# Antibody variants against the NADH:ubiquinone oxidoreductase 24 kD subunit

Our target is the NADH:ubiquinone oxidoreductase 24 kD subunit from Halobacteroidaceae, or possibly one domain of it: MNEITVCVGSSCHLKGAPQIIKKLKKLVRRYDLETEVNLSASFCLGCCTEGVIVKFDEEIITNVSPDNIVDIFYSQLEGEI

We start from this antibody Fv, numbered sequentially along each chain: VH: QVQLQESGPGLVKPSETLSLTCTVSGFSVSDGVWHWVRQAPGKGLEWLGVINNKGRTRYNTPFTSRLTISVDTSKNQFSLKLSSVTAADTAVYYCARAEALAFGHWGQGTLVTVSS VL: EIVLTQSPDFQSVTPKEKVTITCRASQSVSYFLHWYQQKPDQSPKLLIKHVDSLQSGIPSRFSGSGSGTDFTLTINSLEAEDAATYYCQQTKRYPYTFGQGTKLEIK

In silico complex, binder last:
């Protein structure tokens, strides 16, 4: 896991993108990943109709919310082999 | 409620292949991250390897040439094969599910004895 | 490979006393450190994940602390049912490793 990109368009902002970014920053810091992971924002990653879109490297995850981002983050770490 | 149960032969001859299956209930095997751990009698826990939800595997260094972990989605199972066994492979074998990297669910364990 | 060294290997403890078990990593594991309890002839049971997150159903007398290389499992008031072997585990990097275990028994 090297790149995490959060959609910050108007629809994603209303669906919790700022809170998702805040939680991701806290996780990256807690696990000493600040030098390995580039957390960034983008305006258009795809369709934002079903929650926030977050991209982990080349994988796009839809329906992301502040409530599930922590579990998604751990699932992405578990997928790193 | 996620449950895991190991099954397989309890006795394996030296030089043969140890083959175990973990049956998963209450959760789809294709969605989890699955580990094998073993414990020699009177000894500590030894991590053997993992298969993730994308089908990728990683094995502990001493086992890279002998160990295969695989998934059978039709039976909701994952399995371990350890080739060319010796008496040193005698242990209780556990399957486990990772939950936020920690192993939150374990099978009951199955003793495999390697003996002539 | 990251080696986890637990201390002590064995401890005999009077009920109601405080017990401290330590785990030292050969290099930083950050917060990727977990604690398990194993009773004779049973599977390991997850007690604490990520240093200090107590699992559901685990008594509040159990707690964890530390970061990086030095970690502690504490049992605040030991009960007879806590007689077991305790293991720390790191999941920072492959291969995952466990400590050698700490056996607790009741005096």
């Amino acid at each position: 896991m090297n790149e995490i990109t959060v959609c910050v368009g108007s629809s994603c902002h209303l669906k919790g993108a700022p809170q998702i970014i805040k939680k991701l920053k806290k996780l990256v810091r807690r696990y000493d990943l600040e030098t390995e992971v580039n957390l960034s924002a983008s305006f258009c990653l795809g369709c934002c109709t079903e929650g926030v879109i977050v991209k982990f490297d080349e994988e796009i995850i839809t329906n992301v919310s502040p409530d599930n981002i922590v579990d998604i983050f751990y699932s992405q770490l578990e997928g790193e082999i | 409620q996620v449950q895991l149960q190991e099954s397989g032969p309890g006795l394996v001859k030296p030089s043969e292949t140890l083959s175990l299956t973990c049956t998963v209930s209450g959760f789809s095997v294709s969605d989890g991250v699955w580990h094998w751990v073993r414990q020699a009698p009177g000894k500590g826990l030894e991590w053997l390897g993992v298969i993730n939800n994308k089908g990728r595997t990683r094995y502990n260094t001493p086992f890279t040439s002998r160990l295969t972990i695989s998934v059978d989605t039709s039976k909701n199972q994952f399995s371990l094969k350890l080739s060319s066994v010796t008496a040193a492979d005698t242990a209780v074998y556990y399957c486990a599910r990772a939950e936020a990297l920690a192993f939150g669910h374990w099978g009951q364990g199955t003793l495999v004895t390697v003996s002539s | 490979e990251i080696v986890l060294t637990q201390s002590p290997d064995f401890q005999s403890v009077t009920p109601k006393e405080k017990v401290t078990i330590t785990c030292r990593a050969s290099q930083s594991v950050s917060y990727f450190l977990h604690w398990y309890q194993q009773k004779p002839d049973q599977s390991p049971k997850l007690l604490i994940k990520h240093v200090d997150s107590l699992q559901s159903g685990i008594p509040s007398r159990f707690s964890g602390s530390g970061s990086g290389t030095d970690f502690t499992l504490t049992i605040n008031s030991l009960e007879a049912e806590d007689a077991a072997t305790y293991y720390c585990q790191q999941t920072k990097r492959y291969p995952y490793t466990f400590g050698q275990g700490t056996k607790l028994e009741i005096k």

All structures and binding effects here are model predictions, and none is an experimental finding.

1. We begin with heavy-chain N52Q plus light-chain D52I and Y94F. On the target, Asn52 hydrogen-bonds to the Gly79 backbone, Asp52 forms a salt bridge with Arg30, and Tyr94 rests against Ile81. Judged against the start, the trio confers greatly diminished predicted binding. The variant cannot be placed reliably on the target, so contacts offer no explanation, and the start remains the current lead.

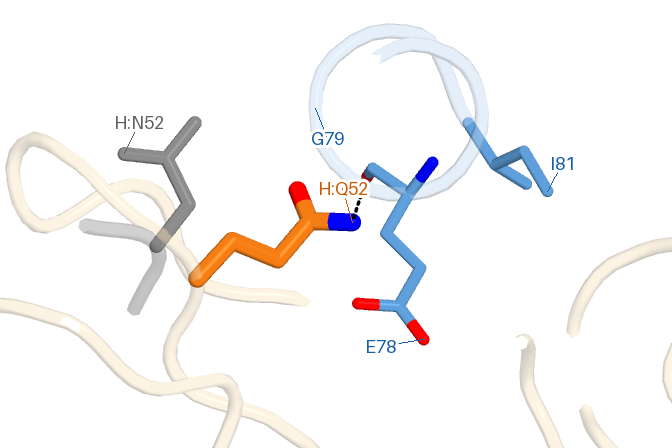
Heavy-chain N52Q near target Glu78, Gly79 and Ile81, with the old side chain gray, the new one orange and target residues blue. Only one of the repeated predictions is pictured each time, with dashes for its possible hydrogen bonds; the description keeps to bonds found in a majority of the models.

2. Heavy-chain R56E reverses a charge in CDR-H2, where arginine lies against target Ile81. Introducing it is expected to raise binding sharply. Glutamate keeps that contact, and heavy-chain Ala98 now meets target Glu78, though this hardly explains so large a gain. This variant becomes the current lead.

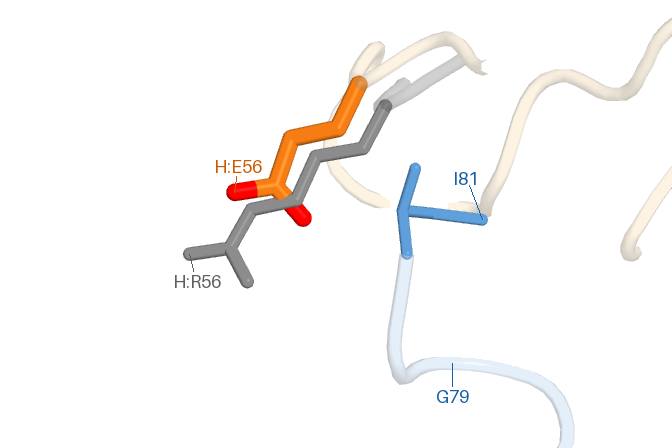
Heavy-chain R56E beside target Gly79 and Ile81.

3. Light-chain S28H replaces a CDR-L1 serine that has no lasting contact with the target. The variant is predicted to bind about equally well. Histidine only grazes target Asp32, probably too lightly to matter, and serine stays.

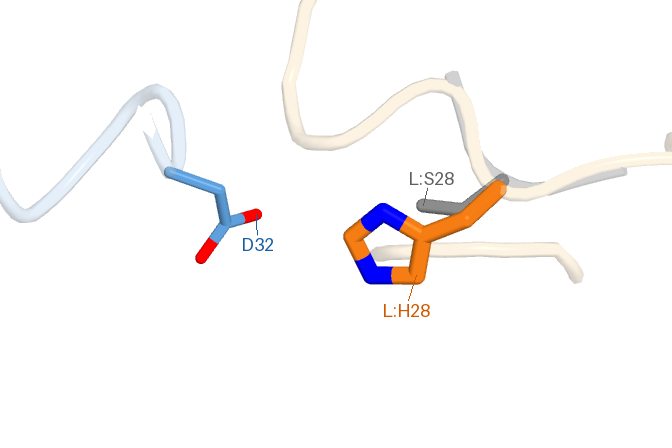
Light-chain S28H beside target Asp32.

4. In CDR-H3, heavy-chain E99R replaces a glutamate that just brushes target Glu78. The computed binding verdict: worsened. Arginine only skims target Asp71 and Glu78, forming no salt bridge, while heavy-chain Ala98 loses its contact with Glu78. The loop may have shifted, and we keep glutamate.

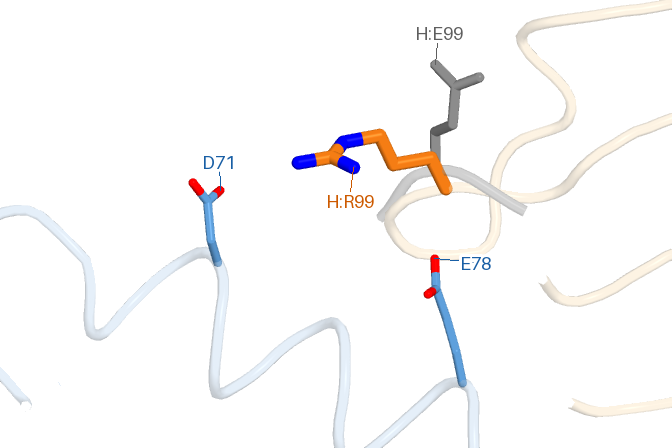
Heavy-chain E99R with target Asp71 and Glu78.

5. Now we combine heavy-chain A100L with light-chain V29A and Y31A. Ala100 touches target Tyr74 and hydrogen-bonds through its backbone to Glu78. Light-chain Val29 has no stable target contact, while Tyr31 lies against target Arg30 and Tyr31. Owing to these mutations, the modelled complex weakens. The replacements retain those contacts, but heavy-chain Ala98 and light-chain His50 lose their packing against target Glu78 and Tyr31, respectively. We cannot single out a cause, and keep none.

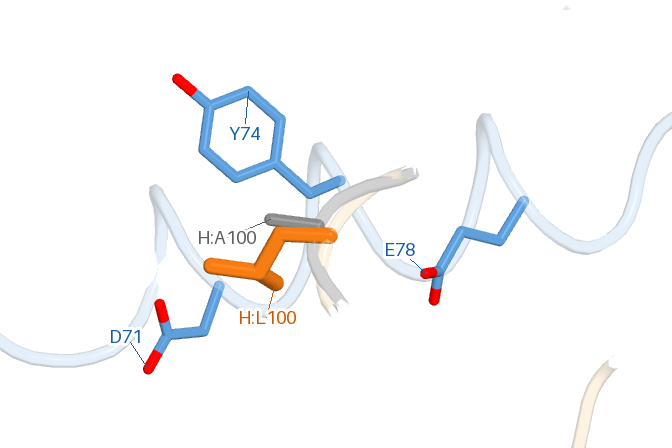
Heavy-chain A100L with target Asp71, Tyr74 and Glu78.

6. Heavy-chain E99H returns to the glutamate that brushes target Glu78. In complex with the target, this variant is predicted to bind less favorably than the current lead. Histidine makes the same faint contact, and heavy-chain Ala98 again parts from Glu78. With both replacements behaving alike, we can infer that Glu99, which stays, helps shape CDR-H3.

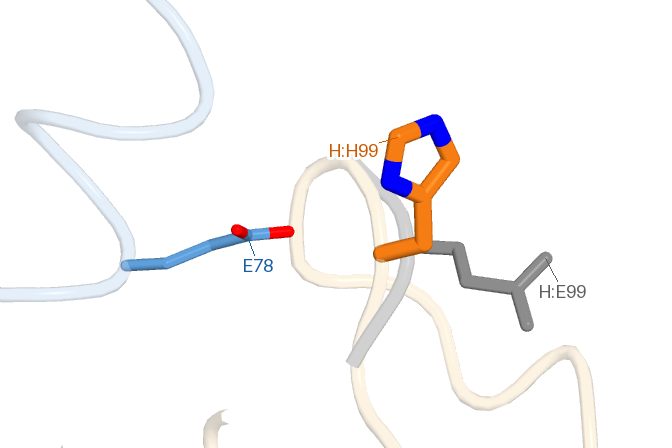
Heavy-chain E99H beside target Glu78.

7. Next come heavy-chain S28P, at a position without steady target contact, and light-chain Y31A and D52E. The tyrosine leans on target Arg30 and Tyr31, and the aspartate pairs with Arg30. Against the current lead, the set confers essentially no change in predicted binding and is not kept. Alanine touches both partners and glutamate preserves the salt bridge, suggesting that the binder's ring here is dispensable.

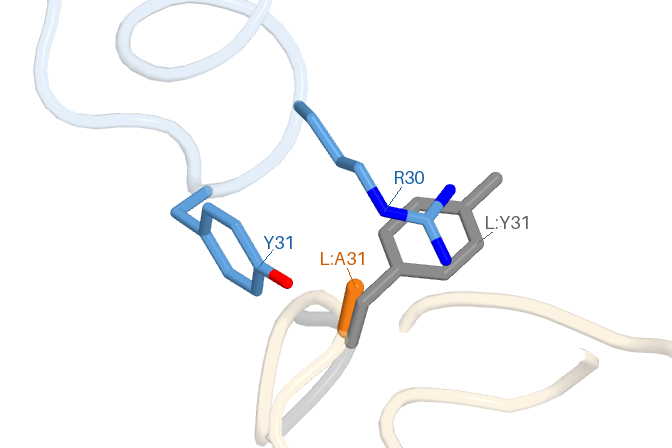
Light-chain Y31A with target Arg30 and Tyr31.

8. Light-chain S30V replaces a CDR-L1 serine that touches target Tyr31 and hydrogen-bonds to Asp32 and the Arg30 backbone. Introducing it is predicted to leave binding intact. Valine gives up those bonds but nestles against target Tyr31 and Asp32, and the backbone of heavy-chain Glu99 gains a hydrogen bond to target Glu78. The changes may cancel, and serine stays.

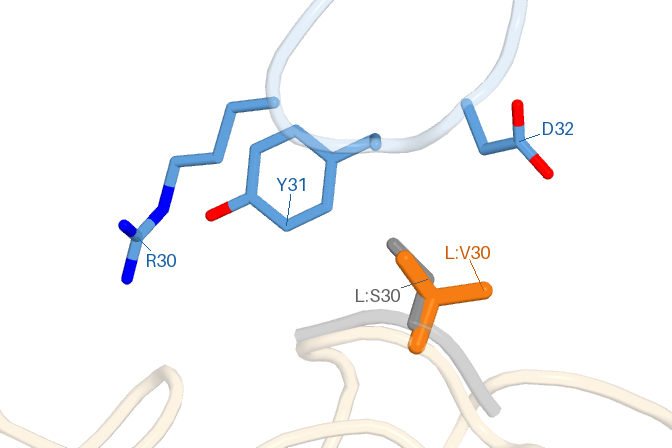
Light-chain S30V with target Arg30, Tyr31 and Asp32.

9. Light-chain Y94D puts aspartate in CDR-L3, where tyrosine rests on target Ile81. This variant is expected to bind far worse, and we drop it. No dependable bound structure emerges, but removing a ring from beside isoleucine and adding negative charge near target Glu80 could both be costly.

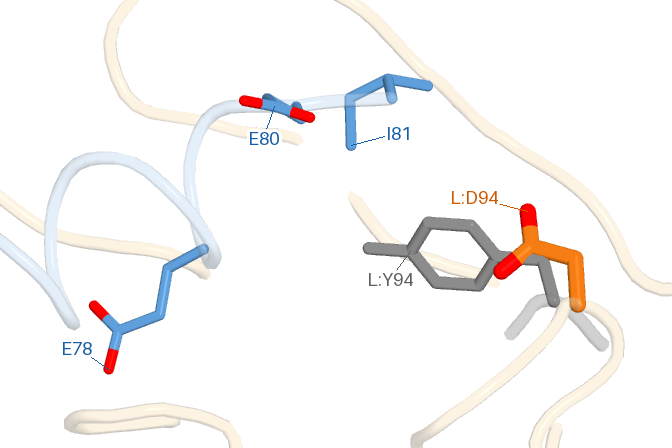
Light-chain Y94D laid onto the earlier design's pose, with target Glu78, Glu80 and Ile81.

10. Heavy-chain R58L comes with light-chain Y31F and Y94F. Arg58 and Tyr94 both touch target Ile81, the arginine also hydrogen-bonding to its backbone, while light-chain Tyr31 meets target Arg30 and Tyr31. The predicted binding verdict: steady. Leu58 and Phe31 preserve the packing, perhaps enough to cover the lost bond, while Phe94 only grazes target Glu80 and Ile81. The current lead stands.

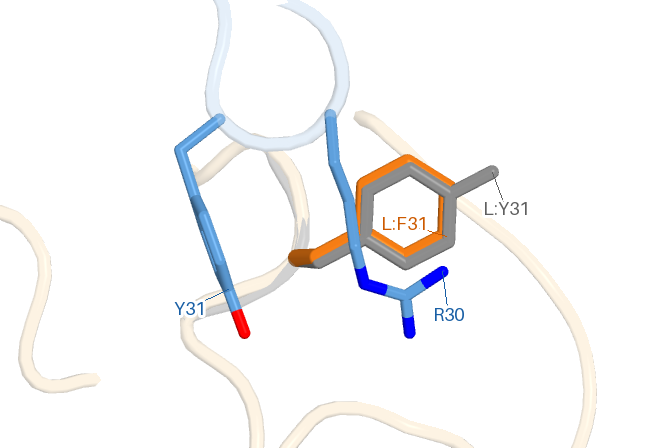
Light-chain Y31F with target Arg30 and Tyr31.

11. Heavy-chain N53R lengthens a CDR-H2 side chain that has no regular partner on the target. Owing to this mutation, the modelled complex strengthens. Arginine hydrogen-bonds to target Ser75 and forms a salt bridge with Glu78, so its reach and charge likely explain the gain. Elsewhere, light-chain Tyr94 bonds to the target's Glu80 backbone, and heavy-chain Val50 leaves target Ile81. We carry N53R forward.

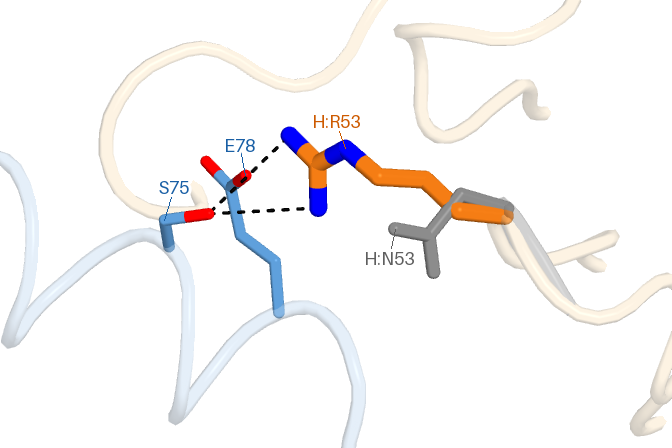
Heavy-chain N53R with target Ser75 and Glu78.

12. Heavy-chain R53S swaps that arginine, bonded to target Ser75 and Glu78, for a small polar residue. The variant is expected to bind the target less favorably than the current lead does. Both interactions vanish, and the changes elsewhere reverse. Serine, like asparagine, is uncharged and presumably too short, so arginine stays.

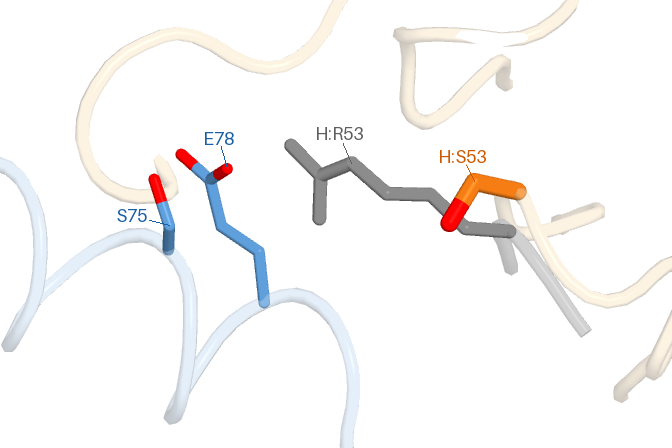
Heavy-chain R53S with target Ser75 and Glu78.

13. Heavy-chain L101F alters a CDR-H3 leucine that sits against target Leu77 and Glu78, its backbone hydrogen-bonded to the latter. Against the current lead, it confers greatly diminished predicted binding. Phenylalanine adds a contact with target Tyr74, but Glu78 loses both its packing with heavy-chain Ala98 and its bond to the Ala100 backbone. The ring probably pushes the loop out of position, and we discard it.

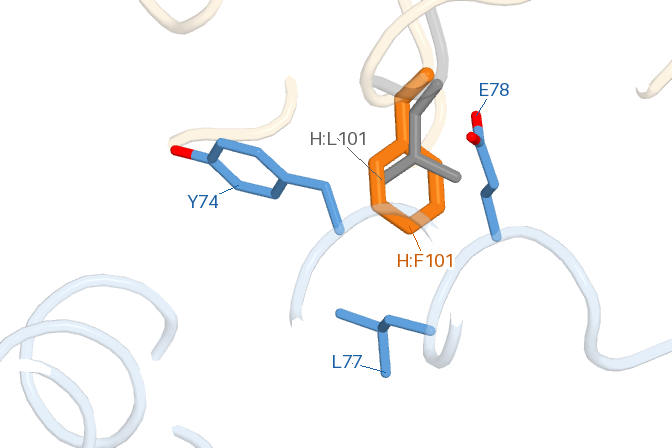
Heavy-chain L101F with target Tyr74, Leu77 and Glu78.

14. Now take light-chain Y31D, F32A and D52T. The tyrosine contacts target Arg30 and Tyr31, the phenylalanine contacts target Tyr31 and Leu77, and the aspartate pairs with Arg30. Introducing all three is expected to lower binding steeply. Asp31 takes over the salt bridge and hydrogen-bonds to target Tyr31 and Tyr74. However, Ala32 scarcely reaches the target, Thr52 disengages, and light-chain Ser30 and His50 lose hydrogen bonds. These losses apparently outweigh the new contacts, and we keep none of the three.

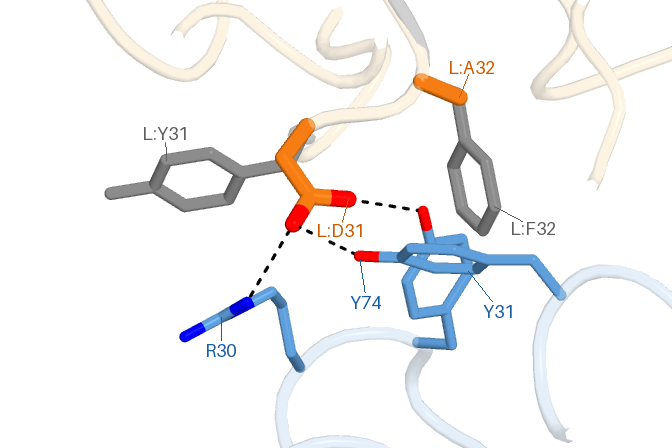
Light-chain Y31D and F32A with target Arg30, Tyr31 and Tyr74, the old binder laid onto the new pose.

15. Heavy-chain L101I comes with light-chain F32M and Y94H. On the target, Leu101 touches Leu77 and Glu78, Phe32 touches Tyr31 and Leu77, and Tyr94 engages Ile81 and the Glu80 backbone. The variant is predicted to bind better. Isoleucine adds target Tyr74 while the loop keeps its hold on Glu78, methionine retains target Tyr31, and histidine retains Ile81. Heavy-chain Arg53 also gains a bond to the target's Ser75 backbone. The overall fit may be closer, though no single mutation can take credit. All three join the current lead.

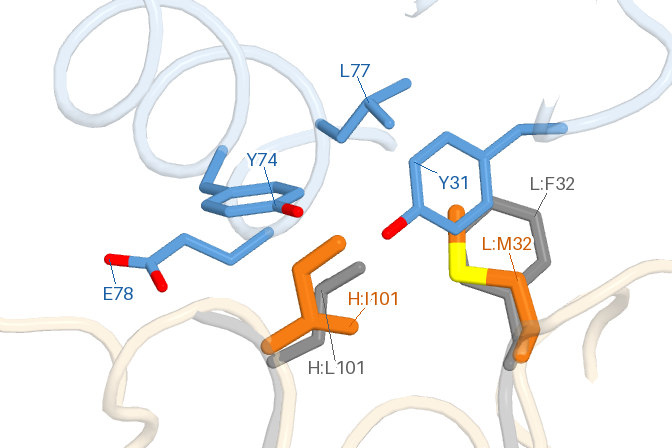
Heavy-chain L101I and light-chain F32M with target Tyr31, Tyr74, Leu77 and Glu78.

16. Heavy-chain I101H replaces the isoleucine lying against target Tyr74, Leu77 and Glu78. The computed binding verdict: greatly worsened. We have no trustworthy structure to inspect, but histidine and phenylalanine together suggest that rings suit this spot poorly. Isoleucine stays.

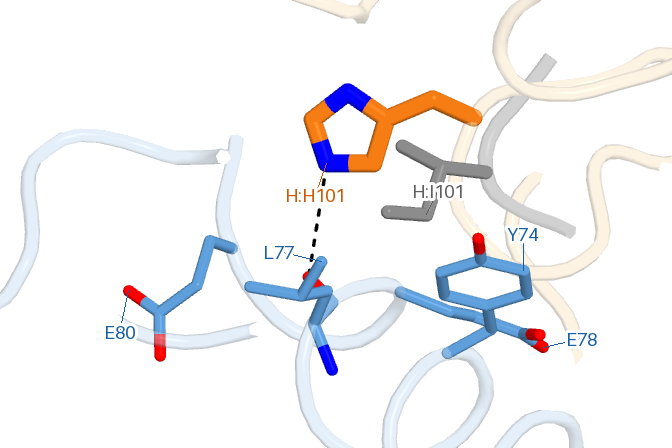
Heavy-chain I101H with target Tyr74, Leu77, Glu78 and Glu80.

17. Heavy-chain A100H enlarges the alanine that touches target Tyr74 and bonds through its backbone to Glu78. With this mutation, the modelled complex stays about as strong as before. Histidine keeps both contacts and hydrogen-bonds to target Asp71, but heavy-chain Ile101 loses target Tyr74. That may be an even trade, and we keep alanine.

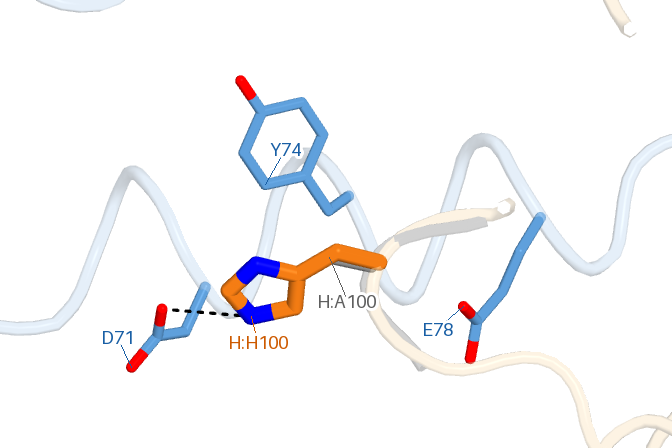
Heavy-chain A100H with target Asp71, Tyr74 and Glu78.

18. Here we combine heavy-chain R53N and A100S with light-chain M32G. On the target, Arg53 holds Ser75 and Glu78, Ala100 meets Tyr74 and Glu78, and Met32 rests on Tyr31. This variant is predicted to bind far less favorably than the current lead. Serine preserves alanine's contacts, but asparagine loses arginine's, glycine hardly reaches target Tyr31, and heavy-chain Ala98 leaves target Glu78. Those losses plausibly add up, and the set is dropped.

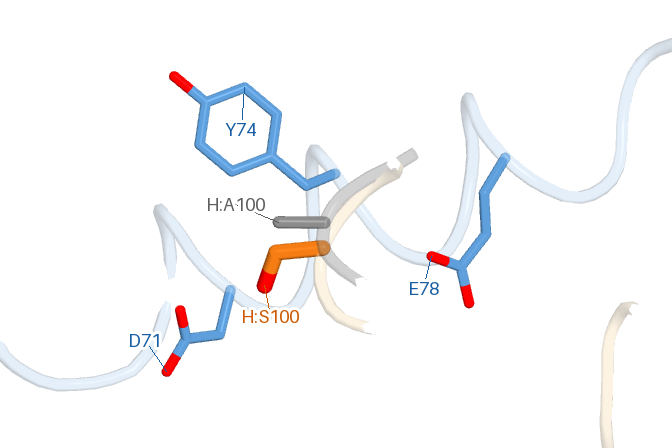
Heavy-chain A100S with target Asp71, Tyr74 and Glu78.

The best design overall is variant 15, predicted to bind far better than the start, with a confidently modelled interface. It carries heavy-chain N53R, R56E and L101I and light-chain F32M and Y94H.

Here is its sequence: VH: QVQLQESGPGLVKPSETLSLTCTVSGFSVSDGVWHWVRQAPGKGLEWLGVINRKGETRYNTPFTSRLTISVDTSKNQFSLKLSSVTAADTAVYYCARAEAIAFGHWGQGTLVTVSS VL: EIVLTQSPDFQSVTPKEKVTITCRASQSVSYMLHWYQQKPDQSPKLLIKHVDSLQSGIPSRFSGSGSGTDFTLTINSLEAEDAATYYCQQTKRHPYTFGQGTKLEIK

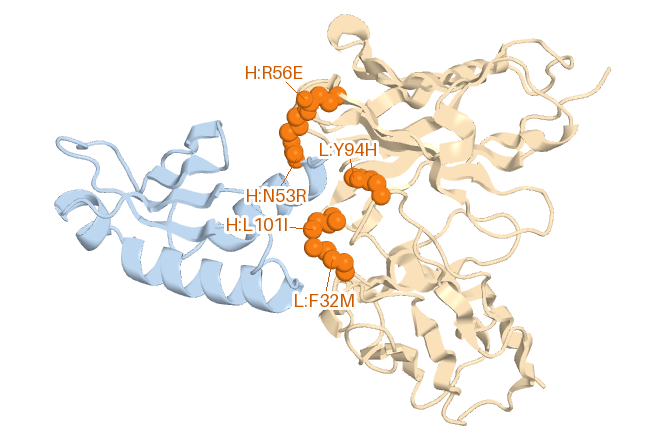
The whole final complex, with the target pale blue, the binder pale orange and side chains that differ from the start as orange spheres.

So what does this target want? The predictions favor a heavy chain gathered around target Glu78, with a long, positive side chain at 53, packing from Ala98, and backbone hydrogen bonds from 100 and 101. They favor isoleucine or leucine at heavy-chain 101, against target Leu77. They also prefer glutamate at heavy-chain 56 and 99, although direct contacts explain neither preference well.

In the light chain, the favored designs cover target Tyr31 with His50 and a sizeable nonpolar residue at 32. They offer target Arg30 an acid at 52 and set a ring at 94 beside target Ile81. The evidence for light-chain 32 and 52 comes only from combined mutations, and light-chain 28, 30 and 31 appear more forgiving.

The predictions disfavor rings at heavy-chain 101, short side chains at heavy-chain 53, arginine or histidine at heavy-chain 99, aspartate at light-chain 94, and probably very small residues at light-chain 32.